# Designing a minibinder for yeast chromosome segregation in meiosis protein 2

How can a small protein cover an oily patch while satisfying the polar groups around it? This site on chromosome segregation in meiosis protein 2, from Saccharomyces cerevisiae, mixes aliphatic, aromatic and proline side chains with hydroxyls, an amide and charged groups. Burying the first kind is generally favorable, but burying the second costs hydrogen bonds to water.

Target sequence: MEYEDLELITIWPSPTKNKLCQFIKQNLSKEHVVTQLFFIDATSSFPLSQFQKLVPPTLPENVRIYENIRINTCLDLEELSAITVKLLQILSMNKINAQRGTEDAVTEPLKIILYINGLEVMFRNSQFKSSPQRSHELLRDTLLKLRVMGNDENENASIRTLLEFPKEQLLDYYLKKNNNTRTSSVRSKRRRIKNGDSLAEYIWKYYADSLFE

Starting minibinder, 71 residues: MKILLVIRERGKISAVIRLEDGTVINLRPDNTLEYLGSYSSDSEASRERFEEREKDKEEYIKKIREAIEKF

Structure prediction before any mutation:
């Protein structure tokens, strides 16, 4: 999966560590573009050992890849919202600098991948700290800002948001996808009645544009 | 030293660090150091210097953690 395949908000169900590391290597290694990964994580899941094997930090050519990875621990929606504001500032400043037309800057476009893992943890923690209503408003406002930021791209700066969710939080999506088979229509009703209203399903319904896999 | 990557996990830190002599190391969450290699053509000398630092590792790790706090 390449940056250009990402929509404004894309869901990535249950990536393996190997797939995640390959995704990072592939996108951050591209020439003539600066790709930055903001890995926003509530569950301490960045696969450092696996990544170091695939992208050894002992090779000078890989230093730029490492320098373009930003890992932030983020435990609630208030912190996530603050990160969103910083990203908007980065994009705005890059847009202004590009408009000044520094022709000697063969300006490599800036591409930001905002990777969010553990959004359900962040949402739950915000509900506990304040209120369910306030947390829902903050979630809505944050996701809508990310959509606006992704839609307001230019030749020199853009952002795409990638949300990691466990596959079991998207059960309703996968049950609908499997309804196309008519040779295996006999199923237990009990297999289809769990996990109807997860945060992942809600975001898939109202905010996400695509699902990678 | 130059810090290439930091992961902060509720009181535990992982980091990838390049030292002034080109040596590349990990700081692990258990406060141990791991030699990864060197940019220098003299990698054997680099490993020997790393092993020499292990004799004073607590003070050295303290310096590394202080640098990370500012990163």

All structures and binding changes here are computed, and none is confirmed by measurement. Each trial makes one or more swaps in the parent sequence, meaning the best binder so far.

## The sheet face and its neighboring loop

Does the V24I, N26R variant show enhanced affinity over the parent sequence? No, predicted affinity is greatly diminished. Binder V24 rests against target P57 and T58, and binder N26 hydrogen-bonds to target Q52. The variant has no reliable bound structure, and this trial cannot separate the swaps.

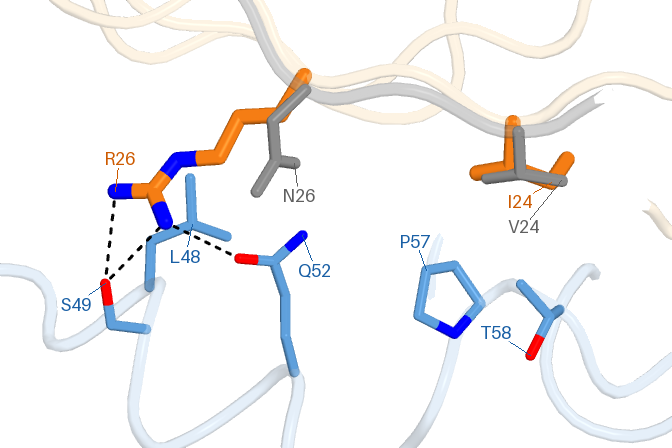
V24I and N26R near target Q52, P57 and T58, with old side chains gray, new ones orange and target residues blue. In every panel, a dashed line is a polar contact in that particular model; only those that persist from model to model count as bonds in the text.

Does L5D gain or lose affinity? It is predicted to lose a great deal. Binder L5, on the first strand, nestles against target Y66, I69 and I71. The variant cannot be placed confidently, but a carboxylate plausibly suits this hydrophobic patch poorly.

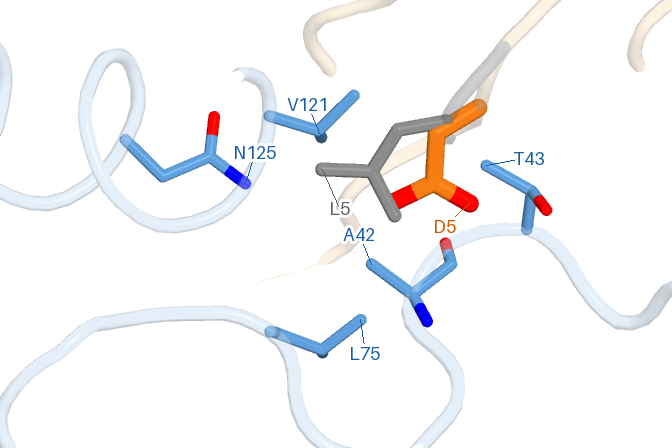
L5D, with the old binder laid onto the new pose, near target A42, T43, L75, V121 and N125.

Would V16L bind more weakly than the parent sequence, or more strongly? Much more weakly, by prediction. Binder V16, on the second strand, touches target L48 and P57. No dependable pose emerges with leucine, whose longer reach may crowd this spot.

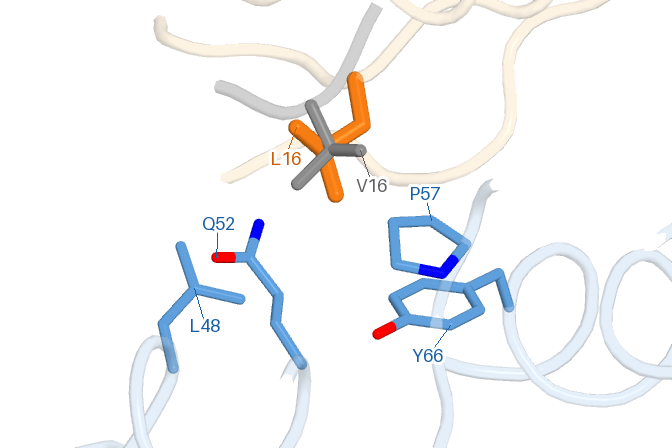
V16L beside target L48, Q52, P57 and Y66.

True or false: N26R alone strengthens binding? False; predicted binding gets far weaker, and the pose is uncertain. Long, charged arginine may be unable to reproduce the hydrogen bond from the binder's third strand to target Q52. This swap could suffice to explain the first trial.

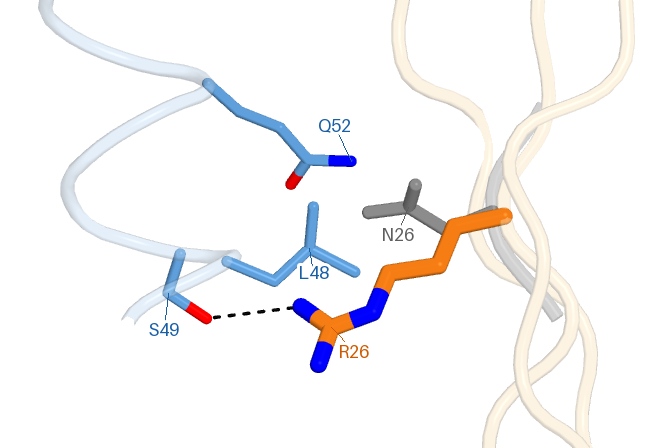
N26R near target L48, S49 and Q52.

Does V24L enhance affinity? No, computed affinity falls sharply, with no trustworthy pose. Valine branches at its beta carbon, next to the backbone, a shape that favors strands. Leucine branches farther out and may fit less well between the binder's third strand and target P57 and T58.

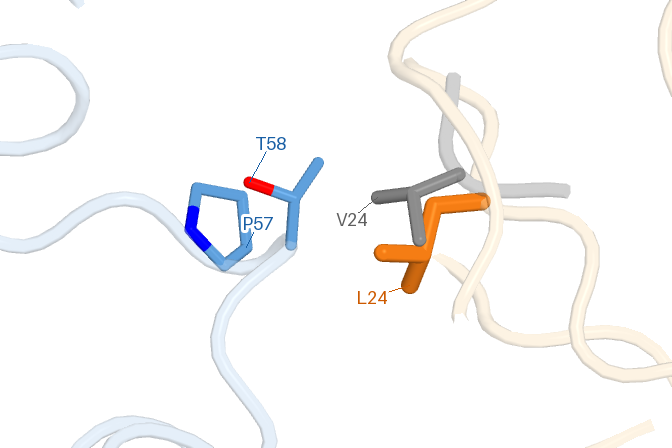
V24L beside target P57 and T58.

Do S38L and Y39Q together gain or lose affinity? Neither; predicted affinity is conserved, and the parent sequence stays. Binder S38, on the fourth strand, grazes target T58. Binder Y39, in the adjoining loop, hydrogen-bonds to the backbone of target P57 and covers target T58, P60 and V63. Neither replacement keeps a stable contact, and binder I7 leaves target F46. New packing between binder R18 and target V63 may compensate.

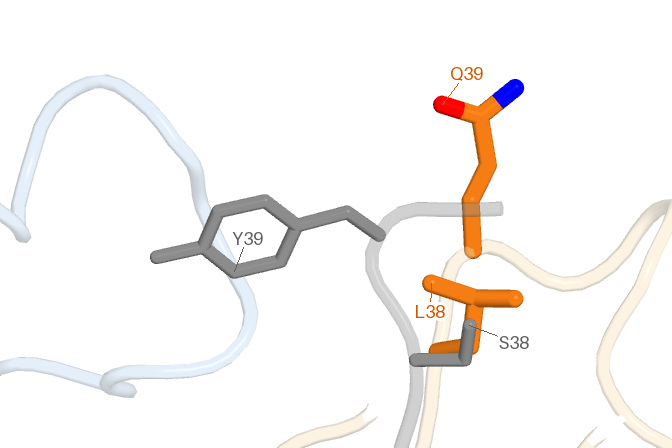
S38L and Y39Q, with the old binder laid onto the new pose and no target residue close enough to draw.

## Along the first strand

Would R8Q bind more weakly or more strongly? More strongly, the prediction says, so it joins the parent sequence. The hydrogen bond to target T73 persists, as it uses the backbone. Elsewhere, binder K2 and L4 gain packing against target E67 and Y66 respectively, and binder E9 gains a hydrogen bond to target S44. The shorter, neutral side chain may let the whole strand settle better.

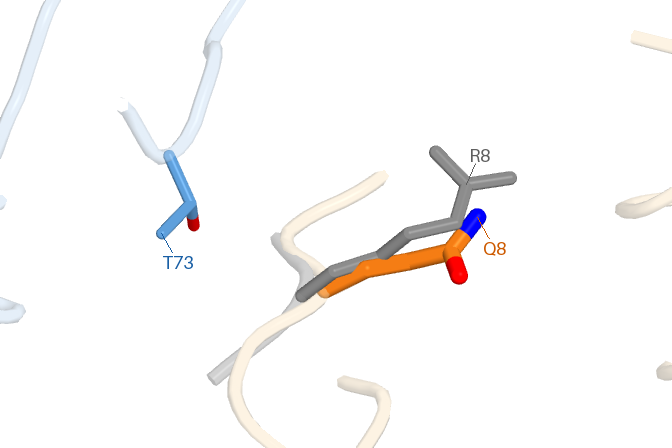
R8Q beside target T73.

True or false: V6F strengthens binding? False; modelled binding is essentially unchanged, and the swap is dropped. Both side chains only brush target I71, so the ring apparently finds little extra surface to bury.

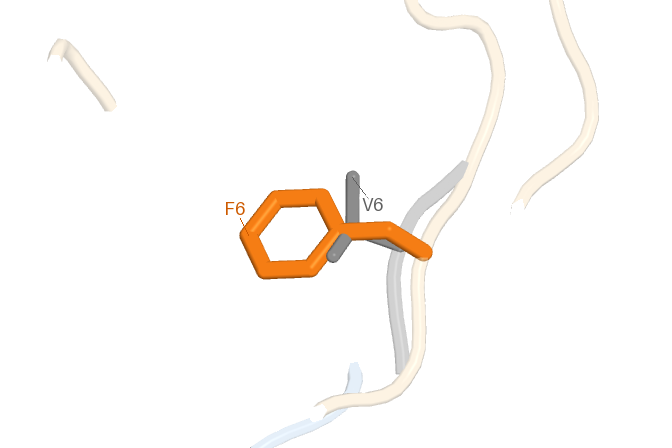
V6F, with no target residue close enough to draw.

Does L5Y show enhanced affinity? No, predicted affinity is severely diminished. Leucine's packing against target Y66, I69 and I71 gives way to an unreliable pose. Tyrosine may be too bulky or too polar here, and like aspartate it lacks leucine's aliphatic shape.

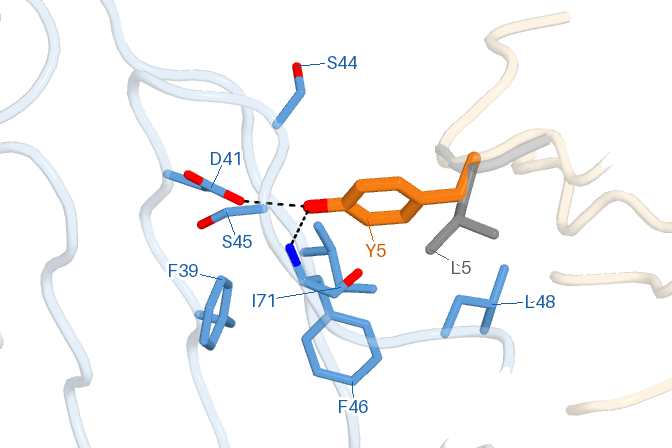
L5Y, with the old binder laid onto the new pose, near target residues including F46, L48 and I71.

## The helix behind the interface

Does Y60F gain or lose affinity? It gains slightly in the prediction and is carried forward. Neither residue, on the binder's second helix, makes lasting contact with the target. However, binder L5 now reaches target L48 and binder F71 meets target R70, so removing the hydroxyl may subtly adjust the fold.

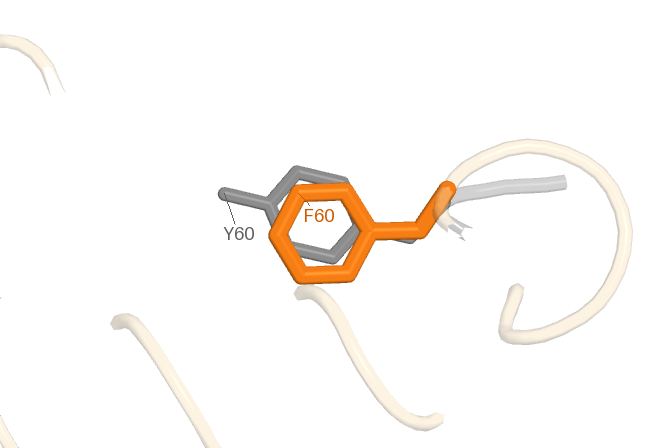
Y60F, with no target residue within drawing range.

Would K63E with A67N bind more weakly or more strongly? More strongly, by computation, and both enter the parent sequence. These second-helix positions have no consistent target contact before or after, so contacts do not explain the gain, and neither swap can take individual credit.

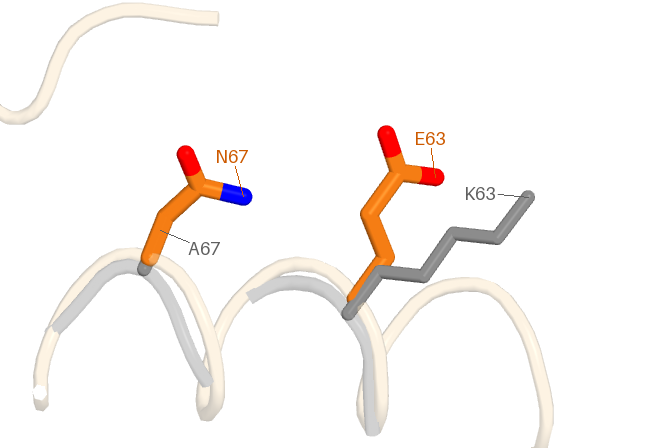
K63E and A67N, with no target residue near enough to show.

## Around the target's proline loop and hydrophobic patch

True or false: V24I alone strengthens binding? False; predicted binding is essentially unchanged, so valine stays. Isoleucine keeps the contacts with target P57 and T58, while binder E9 adds one with target T73. Its contrast with leucine suggests that beta branching matters here.

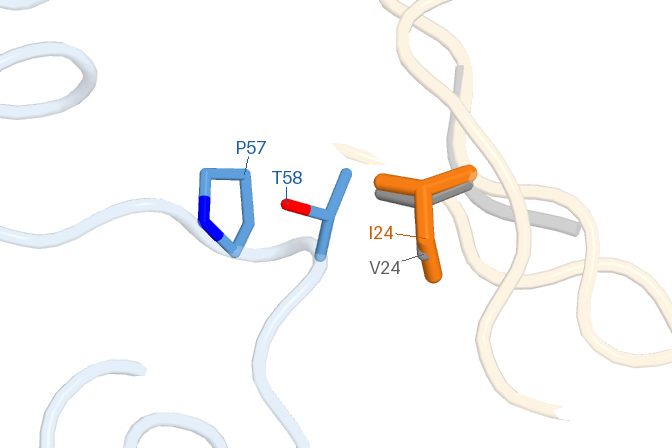
V24I beside target P57 and T58.

Does L5I with V24Q enhance affinity? No, expected affinity is greatly diminished, and no convincing complex emerges. In the parent sequence, L5 contacts target L48, Y66, I69 and I71, while V24 contacts target P57 and T58. Altered branching at the first site, added polarity at the second, or both could be responsible.

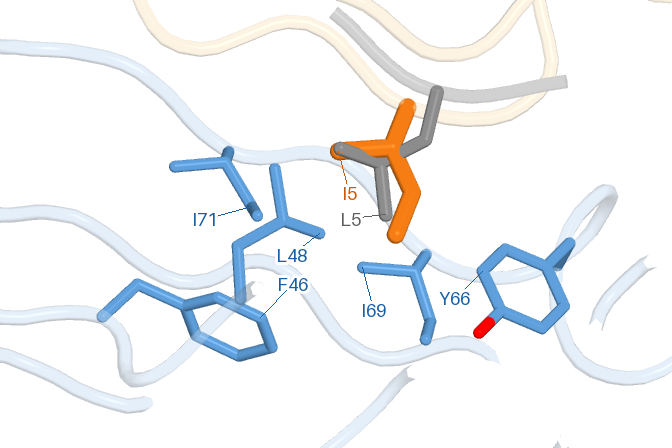
L5I among target F46, L48, Y66, I69 and I71.

Does Y39S gain or lose affinity? Neither; computed affinity is conserved, and tyrosine stays. Serine retains the contact with target P60 but gives up target T58 and V63, and binder I7 loses target L48. The ring's broad coverage seems to contribute little.

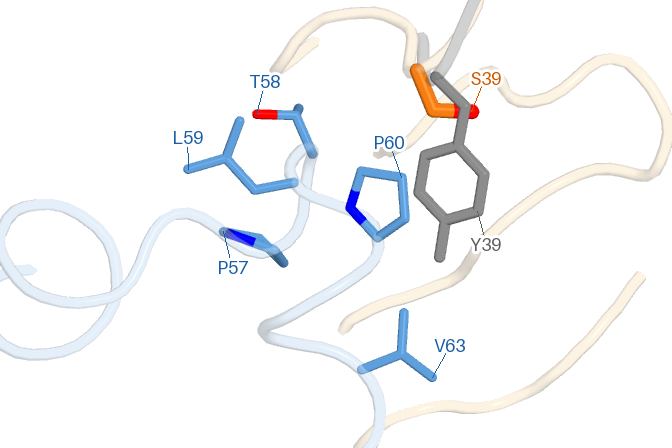
Y39S near target P57, T58, L59, P60 and V63.

Would V24F bind more weakly or more strongly? More weakly, the model predicts. Phenylalanine keeps target P57 and T58 and adds target V63. Target Y66 gains contact with binder V16 but loses binder L4, and binder E9 approaches the like-charged target D41. The large ring may shift the sheet unfavorably.

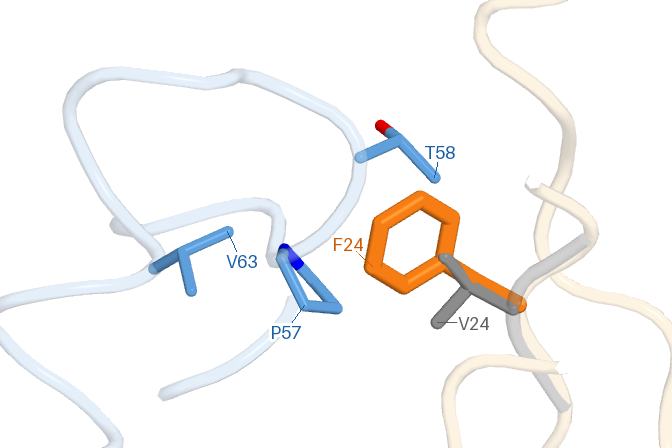
V24F beside target P57, T58 and V63.

True or false: V16L with Y39V strengthens binding? False; predicted binding gets far weaker, with no credible pose. In the parent sequence, V16 touches target P57, and Y39 covers target T58, P60 and V63. V16L is the likelier cause, since it fares badly alone while other replacements of binder Y39 are tolerated.

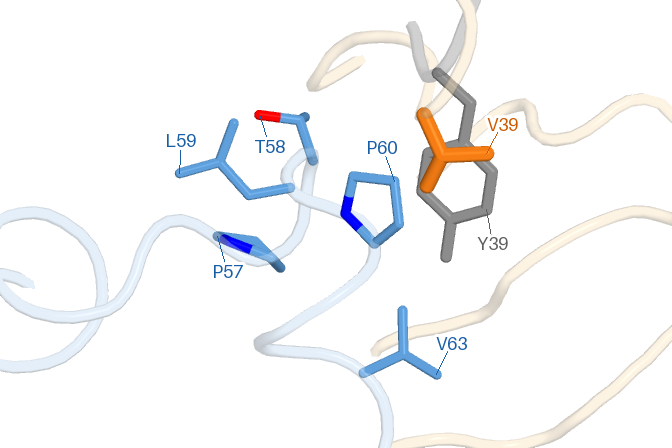
Y39V near target P57, T58, L59, P60 and V63.

Does L4A show enhanced affinity? No, modelled affinity is diminished. This first-strand position still touches target Y66, but binder Y39 leaves target T58, and the salt bridge to target E67 passes from binder K2 to binder R18. Leucine's bulk may help hold the strand in place.

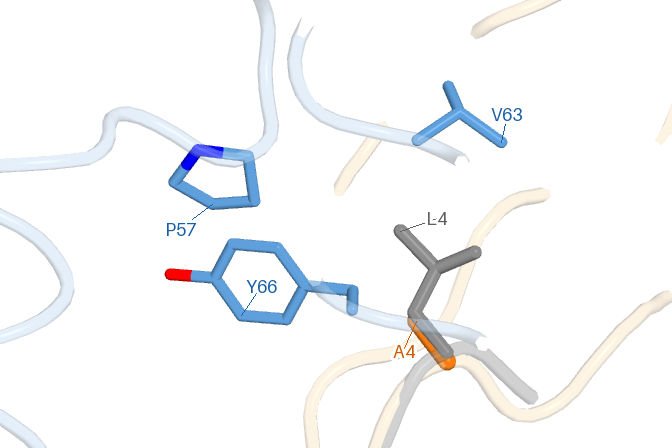
L4A near target P57, V63 and Y66.

Does V16T gain or lose affinity? Neither; predicted affinity is conserved, and the parent sequence stands. Threonine keeps valine's branched shape and its contact with target P57, and adds a hydrogen bond to target Q52, while binder Y39 loses target T58. The new bond may only repay the cost of stripping water from the hydroxyl.

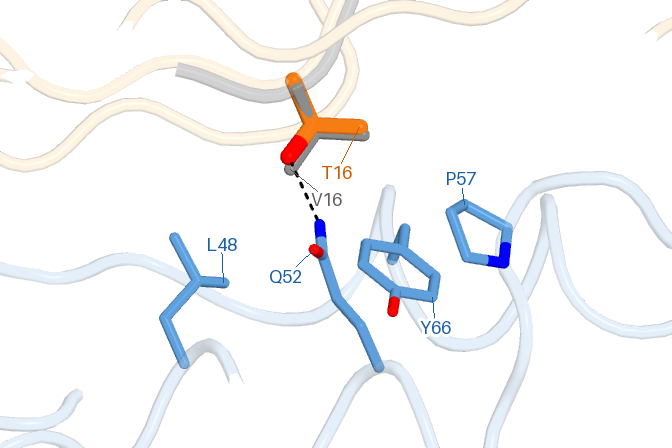
V16T beside target L48, Q52, P57 and Y66.

## The whole interface

The best design carries R8Q, Y60F, K63E and A67N. It is predicted to bind far better than the start, with moderate confidence in the modelled interface.

Final sequence: MKILLVIQERGKISAVIRLEDGTVINLRPDNTLEYLGSYSSDSEASRERFEEREKDKEEFIKEIRENIEKF

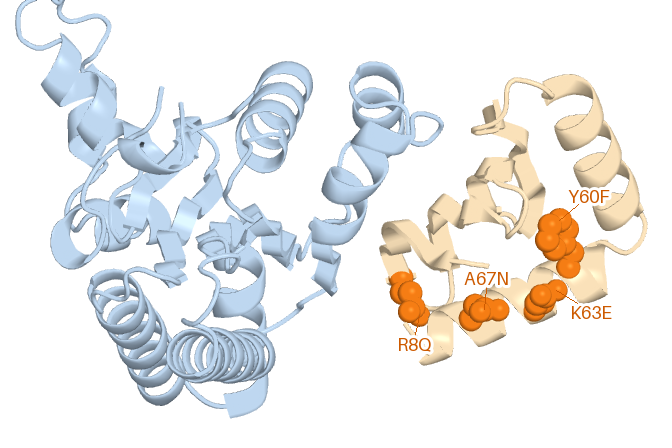
The final complex, with the target pale blue, the binder pale orange and side chains that differ from the start as orange spheres.

The predictions favor a binder whose first strand lies along the target's hydrophobic patch. Binder L5 meets target L48, Y66, I69 and I71, supported by binder L4, where leucine outperforms alanine, and binder I7, which no trial varies. Around them, binder K2 pairs with target E67, and binder Q8 and E9 hydrogen-bond to target T73 and S44 respectively. Glutamine is favored over arginine at binder position 8.

Facing target P57, the predictions favor beta-branched side chains: valine or threonine at binder position 16, and valine or isoleucine at 24, with binder N26 nearby to bond to target Q52. Binder positions 6 and 39 appear more forgiving, and the favored helix swaps seem to act indirectly. In the binder, the predictions argue against aspartate or tyrosine at 5, leucine at 16 or 24, phenylalanine at 24, and arginine at 26.